# Designing a nanobody against a Marinicauda STAS/SEC14 domain-containing protein

The target, a STAS/SEC14 domain-containing protein from Marinicauda: MNIDYWKWIGGSCLYARIPAEPEIKDQLEPVIELLELAKSQELDGLAFDFDHAGTPMKRGEDLWQIDQIMAHAMNSSLKVFAIIDRSQRNAWWLDLVSELEKSGLEARLFYDPQLAREWVETRFNS

The starting nanobody (numbered sequentially, not by an antibody scheme): QVQLVESGGGLVQAGGSLRLSCAASGITARIVGMGWYRQAPGKERELVAGISFVSGRTYYADSVKGRFTISRDNAKNTVYLQMNSLKPEDTAVYYCAANLPSPRGYLYWGQGTQVTVSS

Predicted starting complex, target first:
């Protein structure tokens, strides 16, 4: 795995910075690998930081990528899911967040990793 | 490791209907979605319709909305494409695709079935 990640919340959550790629579809392989890692370590939360999100997927083609993420997330211990897109230029994140919440996970989109961390902390300190 | 077999293609007059079927075999328990692409000569392959096995969410290309319906056999990894009010521009090779969990997100492809709509 060629991805920098850090532990948050005493190790119950991982924060990862996703490497920049020309197209966002090429940034999703690291996301899937981190979901598999979160399953193996029985983590409760995952935060993905797309500091430089690539060109958005064509309408309709996001179906497959959302299903991949959903399948891995639902087959894991994850309860909290933060997506950070600093550019705020990619509306398909909203579709992903909607699908995650319909499945019973707590998910939210942020533009600022500090706000994402603060939100995640409220989930575990209730 | 997964094989996809399409059926139901053929020649049909404009305004007619066809129903395509795609049956998946092999290690099918991990399929998370299936769909149909088409490719006309000299054109890029395009997604026509898709269905999530995770949520039941469907997708349709704008060019086929209201005319085509994708459905799934609940007991099997089989999908159908009901194609109504067919037009000559629907003429293409139709490919079944299956979405399986993988780090790369690659789709598995069928061999294709020809649909020809005559005017």
């Amino acid at each position: 795995m060629n991805i920098d990640y850090w532990k948050w919340i005493g190790g119950s959550c991982l924060y990862a910075r996703i490497p920049a790629e020309p197209e966002i579809k090429d940034q999703l392989e690291p996301v899937i690998e981190l979901l598999e890692l979160a399953k193996s370590q029985e983590l409760d939360g995952l935060a993905f930081d797309f500091d430089h999100a690539g060109t958005p997927m064509k309408r309709g083609e996001d179906l497959w990528q959302i299903d991949q993420i959903m399948a891995h997330a639902m087959n894991s211990s994850l309860k909290v899911f933060a997506i950070i897109d600093r550019s705020q230029r990619n509306a398909w994140w909203l579709d992903l967040v909607s699908e995650l919440e319909k499945s019973g996970l707590e998910a939210r989109l942020f533009y600022d990793p500090q706000l994402a961390r603060e939100w995640v902390e409220t989930r575990f300190n209730s | 490791q997964v094989q996809l077999v399409e059926s139901g293609g053929g020649l049909v007059q404009a305004g007619g209907s066809l129903r395509l079927s795609c049956a998946a075999s092999g290690i099918t328990a991990r399929i998370v979605g299936m769909g149909w692409y088409r490719q006309a000569p000299g054109k890029e392959r395009e997604l026509v319709a898709g269905i999530s096995f995770v949520s039941g969410r469907t997708y349709y290309a704008d060019s086929v909305k209201g005319r085509f319906t994708i459905s799934r056999d609940n007991a099997k990894n089989t999908v159908y494409l009901q194609m109504n009010s067919l037009k000559p521009e629907d003429t293409a090779v139709y490919y079944c695709a299956a979405n399986l969990p993988s780090p790369r997100g690659y789709l598995y492809w069928g061999q294709g079935t020809q649909v020809t709509v005559s005017s």

All structures and binding effects here are computed rather than measured, and may be mistaken.

## CDR1 and CDR3

What does Gly33→Ser do in the binder's CDR1?

Prediction: affinity is essentially unchanged, and the starting design remains the incumbent, the best so far. Glycine only grazes target Trp64 and Asp67, whereas serine rests against both and hydrogen-bonds to Asp67. The contacts do not explain why this brings no gain.

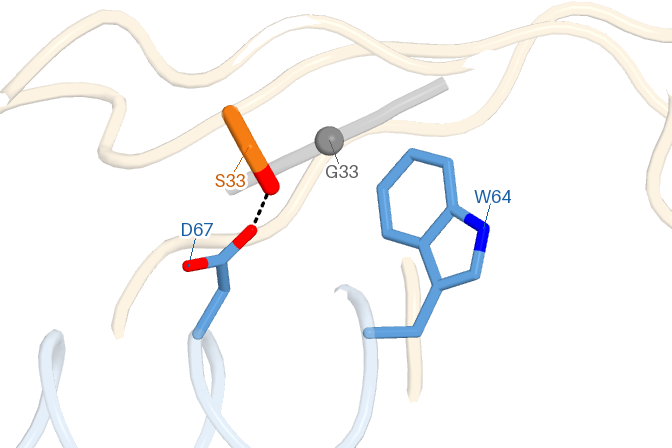
Gly33→Ser beside target Trp64 and Asp67, with the old side chain gray, the new one orange and target residues blue. Dashes in these pictures mark polar contacts in a single prediction; the discussion ignores those that don't recur across predictions.

How does Gly35→Met/Pro103→Trp fare, in CDR1 and CDR3?

Prediction: affinity decreases sharply. The original glycine lies at the edge of target Trp64, and the proline brushes target Glu29 and Ile32. The variant cannot be placed reliably on the target. Either larger side chain might crowd its surroundings, but their effects cannot be separated.

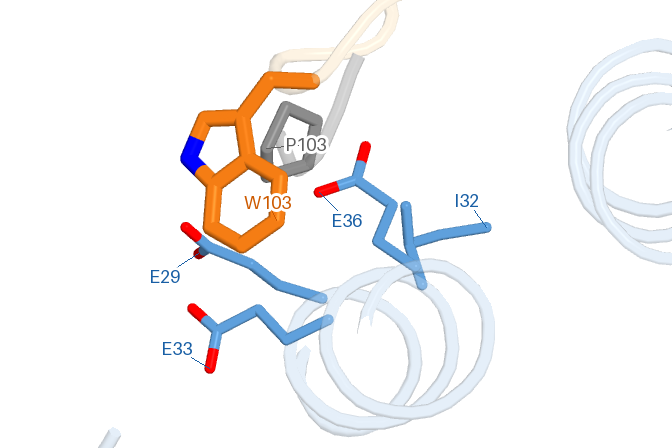
Pro103→Trp with target Glu29, Ile32, Glu33 and Glu36.

What about Gly105→Val, in CDR3?

Prediction: a large increase in affinity makes this the new incumbent. Glycine hardly reaches target Gln68, while valine settles against target Trp64 and Gln65, probably covering exposed surface with its compact hydrophobic branch. Elsewhere, binder Val54 gains contact with target Ala71 and binder Arg104 forms a salt bridge with target Asp26, although binder Leu47 leaves Trp64.

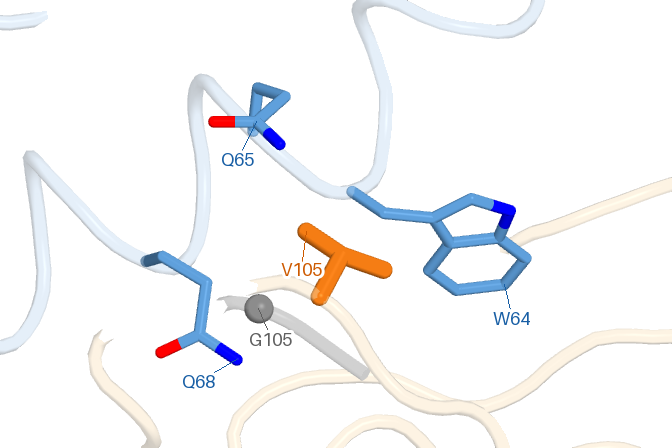
Gly105→Val with target Trp64, Gln65 and Gln68.

## CDR2 and the end of CDR3

What follows from Arg57→Phe in CDR2?

Prediction: affinity decreases. Arginine forms a salt bridge with target Asp67 and lies against target Glu99; phenylalanine touches target Leu63 instead. A hydrophobic contact seems a poor trade for a positive charge beside these acidic residues.

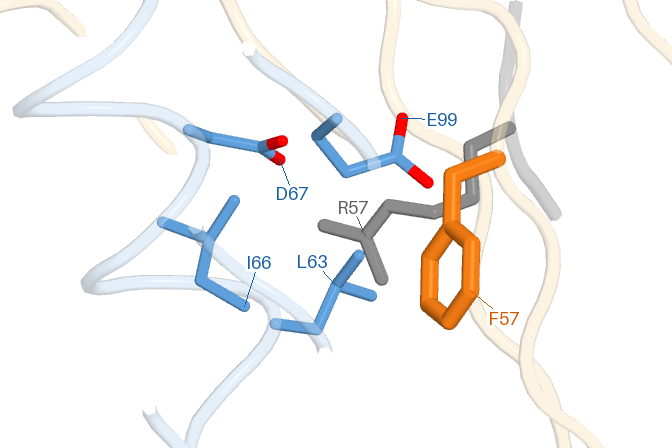
Arg57→Phe with target Leu63, Ile66, Asp67 and Glu99.

And Thr58→Ile/Leu107→Asp, in CDR2 and CDR3?

Prediction: affinity decreases greatly. Thr58 has no persistent target contact, but Leu107 leans on target Trp64, and the variant finds no dependable binding position. Aspartate is the likelier cause, since burying a charge against an aromatic ring is costly, though the pair does not isolate it.

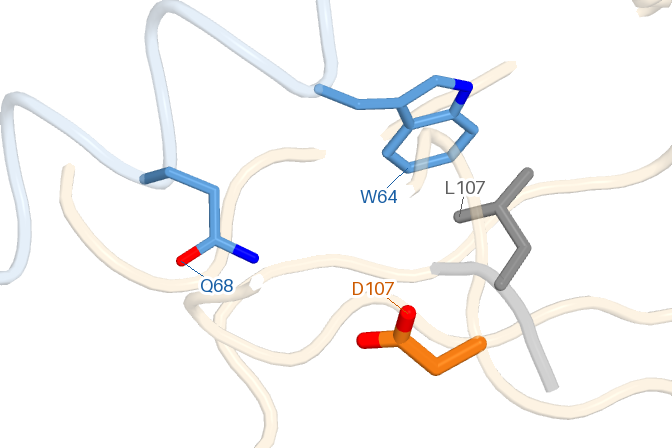
Leu107→Asp near target Trp64 and Gln68, with the variant laid onto the earlier design's pose.

What happens with Leu107→Ala alone?

Prediction: there is a steep decrease in affinity, and the modelled complex becomes uncertain. Alanine is still nonpolar, but its methyl group is probably too short to replace leucine against target Trp64.

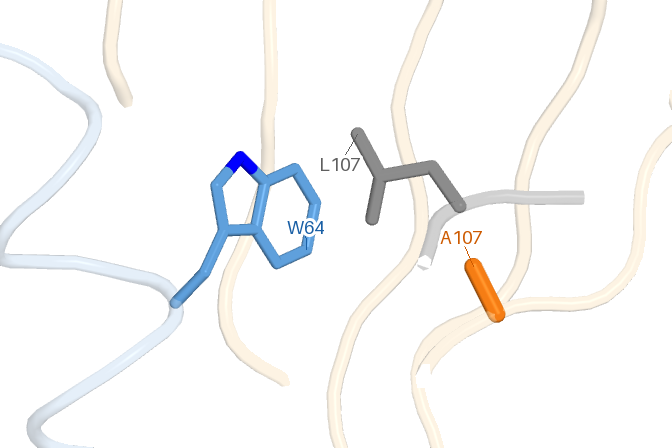
Leu107→Ala beside target Trp64.

Where does Leu107→Gly leave the binder?

Prediction: affinity decreases heavily here too, with no trustworthy arrangement of the two proteins. Glycine removes the whole side chain that meets target Trp64 and may also loosen the loop. Together with alanine, it suggests that this position needs hydrophobic bulk.

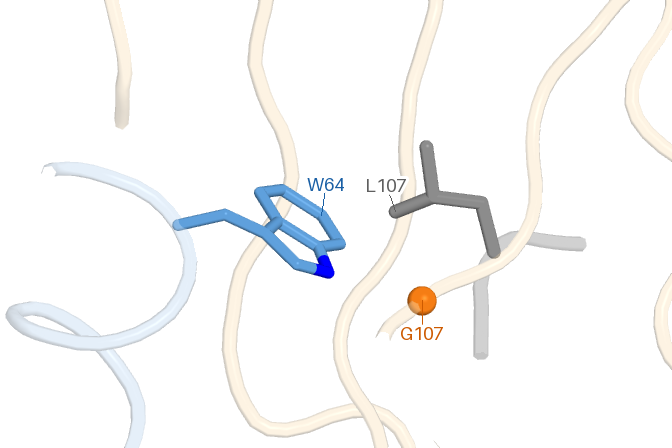
Leu107→Gly beside target Trp64.

## The middle of CDR3 and the start of CDR2

What is the effect of Ser102→Arg in CDR3?

Prediction: affinity decreases. Both residues hydrogen-bond to target Gln68 through the backbone, so the long, charged side chain adds no new partner. That unchanged contact leaves the loss unexplained.

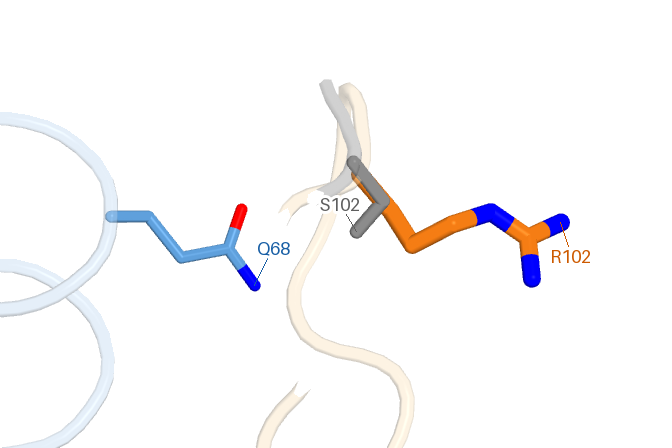
Ser102→Arg beside target Gln68.

How about Gly50→Leu/Ser102→Gly, in CDR2 and CDR3?

Prediction: affinity increases, and both mutations join the incumbent. Gly50 scarcely meets target Leu63, whereas leucine fits against both Leu63 and Trp64, a natural hydrophobic match. Gly102 keeps the backbone hydrogen bond to target Gln68 and adds one to His72, perhaps through greater backbone freedom. Binder Ala97 also reaches Trp64, while binder Arg104 loses its salt bridge to Asp26. Neither mutation can be credited alone.

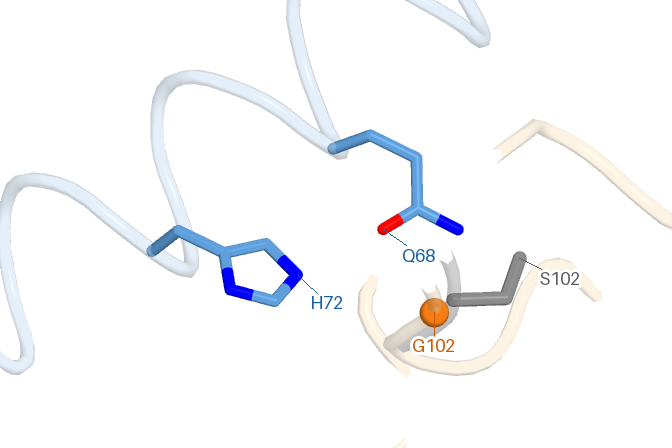
Ser102→Gly with target Gln68 and His72.

## The CDR3 face toward target Trp64

What does Leu107→Met bring?

Prediction: a decrease in affinity. Methionine still touches target Trp64, and binder Arg104 gains contact with target Glu29. The flexible, unbranched chain may fit the ring less snugly than leucine.

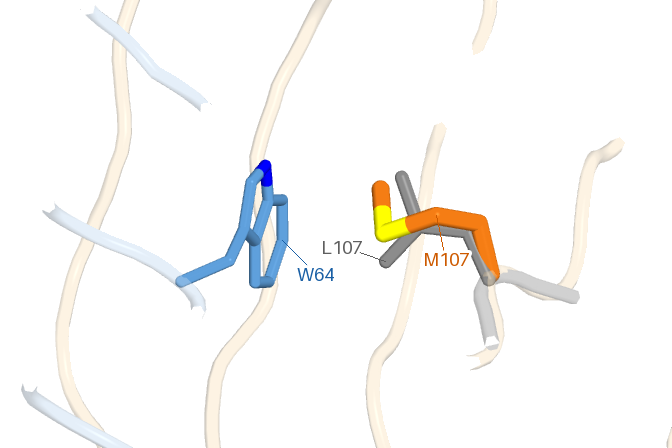
Leu107→Met beside target Trp64.

And Leu107→Phe?

Prediction: affinity decreases by a wide margin. Phenylalanine also keeps the contact with target Trp64, so the contacts alone do not account for the drop. With smaller, more flexible and aromatic replacements all faring worse, leucine's particular shape appears to matter.

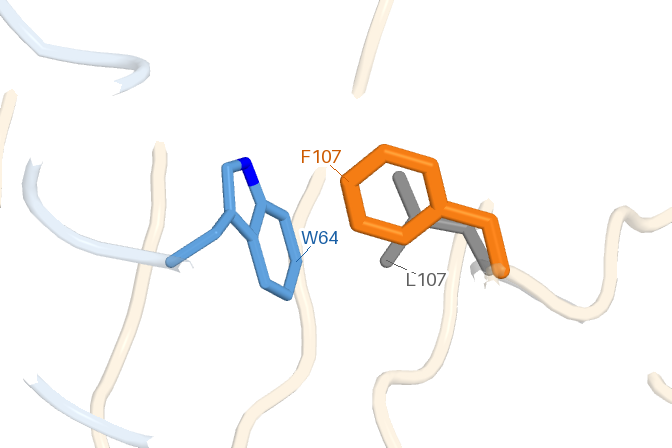
Leu107→Phe beside target Trp64.

How does the binder respond to Val105→Arg?

Prediction: affinity decreases markedly. Valine sits against target Trp64 and Gln65, but arginine holds no lasting contact. The binder shifts: its framework gains contacts with target Gly60 and Glu61, while CDR2 loses links to target Asp67, Ala71 and Glu99. A long, charged side chain apparently cannot occupy valine's place.

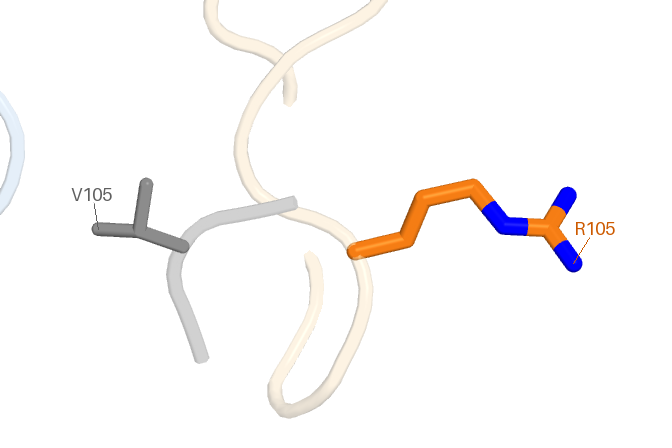
Val105→Arg, with the old binder laid onto the new pose and no target residue close enough to draw.

## The polar contacts of CDR2 and CDR3

What comes of Ser55→Arg/Asn99→Thr, in CDR2 and CDR3?

Prediction: affinity decreases. Ser55 hydrogen-bonds to target Glu99; arginine there forms salt bridges with target Asp67 and Glu99 and touches Met70. However, binder Arg57 loses its own bridge to Asp67 and sits near the like charge of target Lys102. Binder Thr99 still touches target Trp64 but lacks asparagine's hydrogen bonds to the Trp64 backbone and Gln68. Competition between the arginines, the lost hydrogen bonds, or both could be responsible.

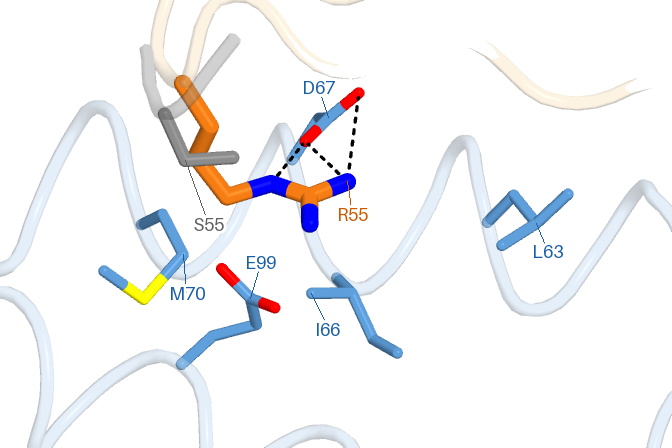
Ser55→Arg with target Leu63, Ile66, Asp67, Met70 and Glu99.

## CDR3 positions 105 and 107

What does Val105→Glu do?

Prediction: the decrease in affinity is large. Glutamate gives up valine's contacts with target Trp64 and Gln65 and finds no stable replacement. Binder Val32 and Val54 leave target Ala71, and binder Arg57 loses its salt bridge to Asp67. Since both charges fare badly, the site probably wants a nonpolar residue.

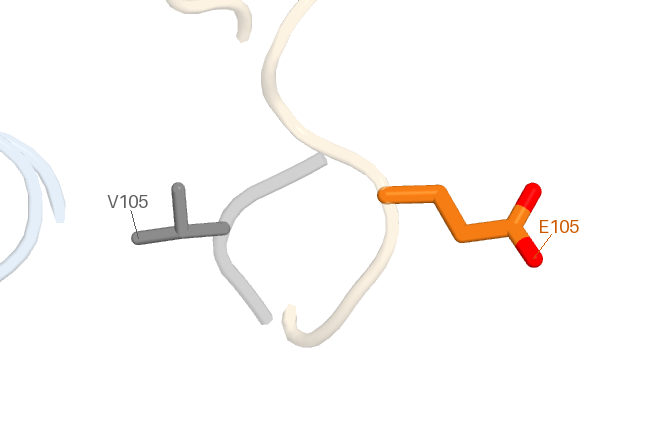
Val105→Glu, with the old binder laid onto the new pose and no target residue near enough to show.

And the combination Val105→Ala/Leu107→Asp?

Prediction: affinity decreases drastically, and no credible complex emerges. Both original side chains cover target Trp64, with valine also meeting Gln65. Shrinking one and charging the other probably dismantles that cover, but this says little about alanine at 105 by itself.

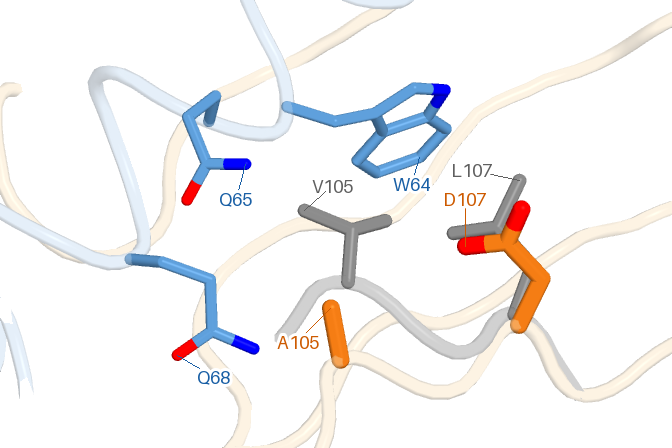
Val105→Ala/Leu107→Asp near target Trp64, Gln65 and Gln68, with the variant laid onto the earlier design's pose.

## Across the binding loops

How does Met34→Ile/Tyr59→Ile fare, in CDR1 and CDR2?

Prediction: affinity decreases. Either residue at binder position 34 only skims target Trp64, and Ile59 retains tyrosine's contacts with target Arg59 and Leu63. The losses lie elsewhere: binder Tyr37 no longer rests on Trp64, and binder Val32 and Val54 leave target Ala71. Binder Lys65 also nears the like-charged target Arg59. Either mutation might cause this shift.

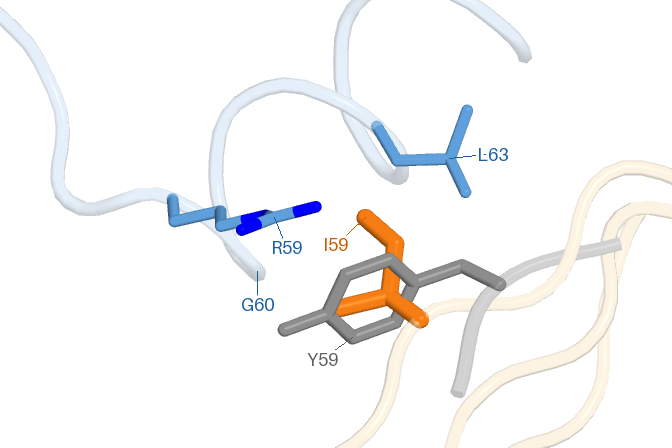
Tyr59→Ile with target Arg59, Gly60 and Leu63.

What about Pro101→Trp in CDR3?

Prediction: affinity increases, giving a new incumbent. Proline makes only glancing contact with target Gln68 and His72, while tryptophan spreads across target Glu36, Ala71 and His72. Its broad ring probably covers surface that proline cannot reach. Binder Val32, Arg104 and Val105 also gain contacts with Gln68, though binder Asn99 no longer nestles against it.

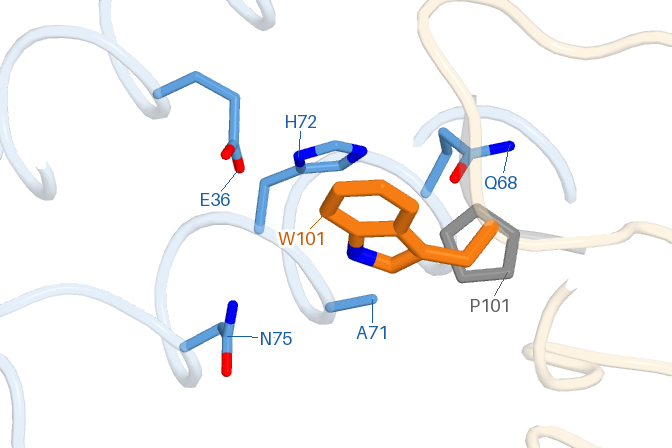
Pro101→Trp with target Glu36, Gln68, Ala71, His72 and Asn75.

What happens with Val54→Lys in CDR2?

Prediction: affinity decreases severely. Valine lies against target Met70 and Ala71, and with lysine the binder has no well-defined placement. This nonpolar patch presumably accommodates a long, charged side chain poorly.

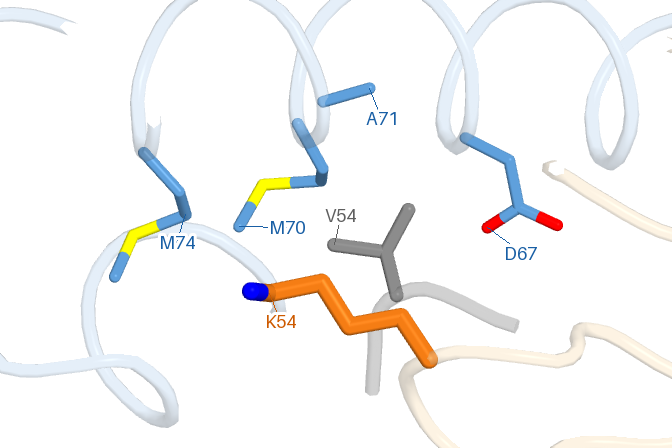
Val54→Lys with target Asp67, Met70, Ala71 and Met74.

## The whole interface

The best design overall carries Gly50→Leu/Pro101→Trp/Ser102→Gly/Gly105→Val. Its predicted affinity is far higher than that of the starting design, and its interface is modelled with confidence.

Its sequence: QVQLVESGGGLVQAGGSLRLSCAASGITARIVGMGWYRQAPGKERELVALISFVSGRTYYADSVKGRFTISRDNAKNTVYLQMNSLKPEDTAVYYCAANLWGPRVYLYWGQGTQVTVSS

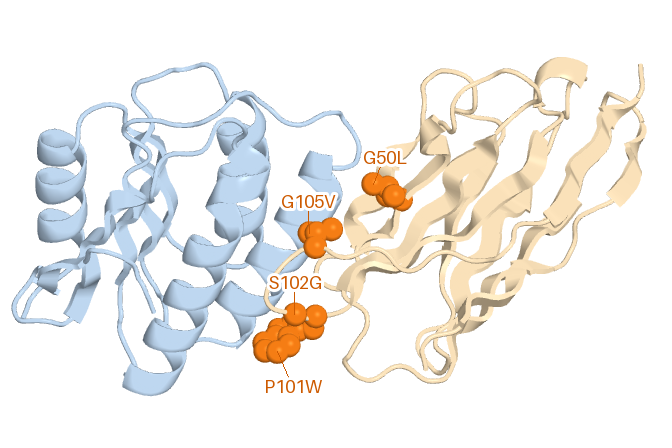
The final complex, with the target pale blue, the binder pale orange and the side chains that differ from the start as orange spheres.

The predictions favor a close hydrophobic fit around target Trp64. Binder Leu107 and Val105 are central, joined by Leu50, Ala97 and framework Tyr37. Further along the same target helix, they favor the small nonpolar Val54 against target Met70 and Ala71, and the broad ring of Trp101 over target Ala71 and His72.

Polar contacts complete the modelled interface. Binder Arg57 supplies a positive charge to target Asp67 and Glu99, which also hydrogen-bond to binder Ser52 and Ser55, respectively. Binder Asn99 and the CDR3 backbone hydrogen-bond to target Gln68, with Gly102 also reaching His72.

The predictions argue against charge at binder position 105, lysine at 54, phenylalanine at 57, arginine at 102, and every tested replacement of Leu107. They favor adding nonpolar surface where a small residue falls just short of the target, provided the existing hydrogen bonds and the Arg57 salt bridge survive.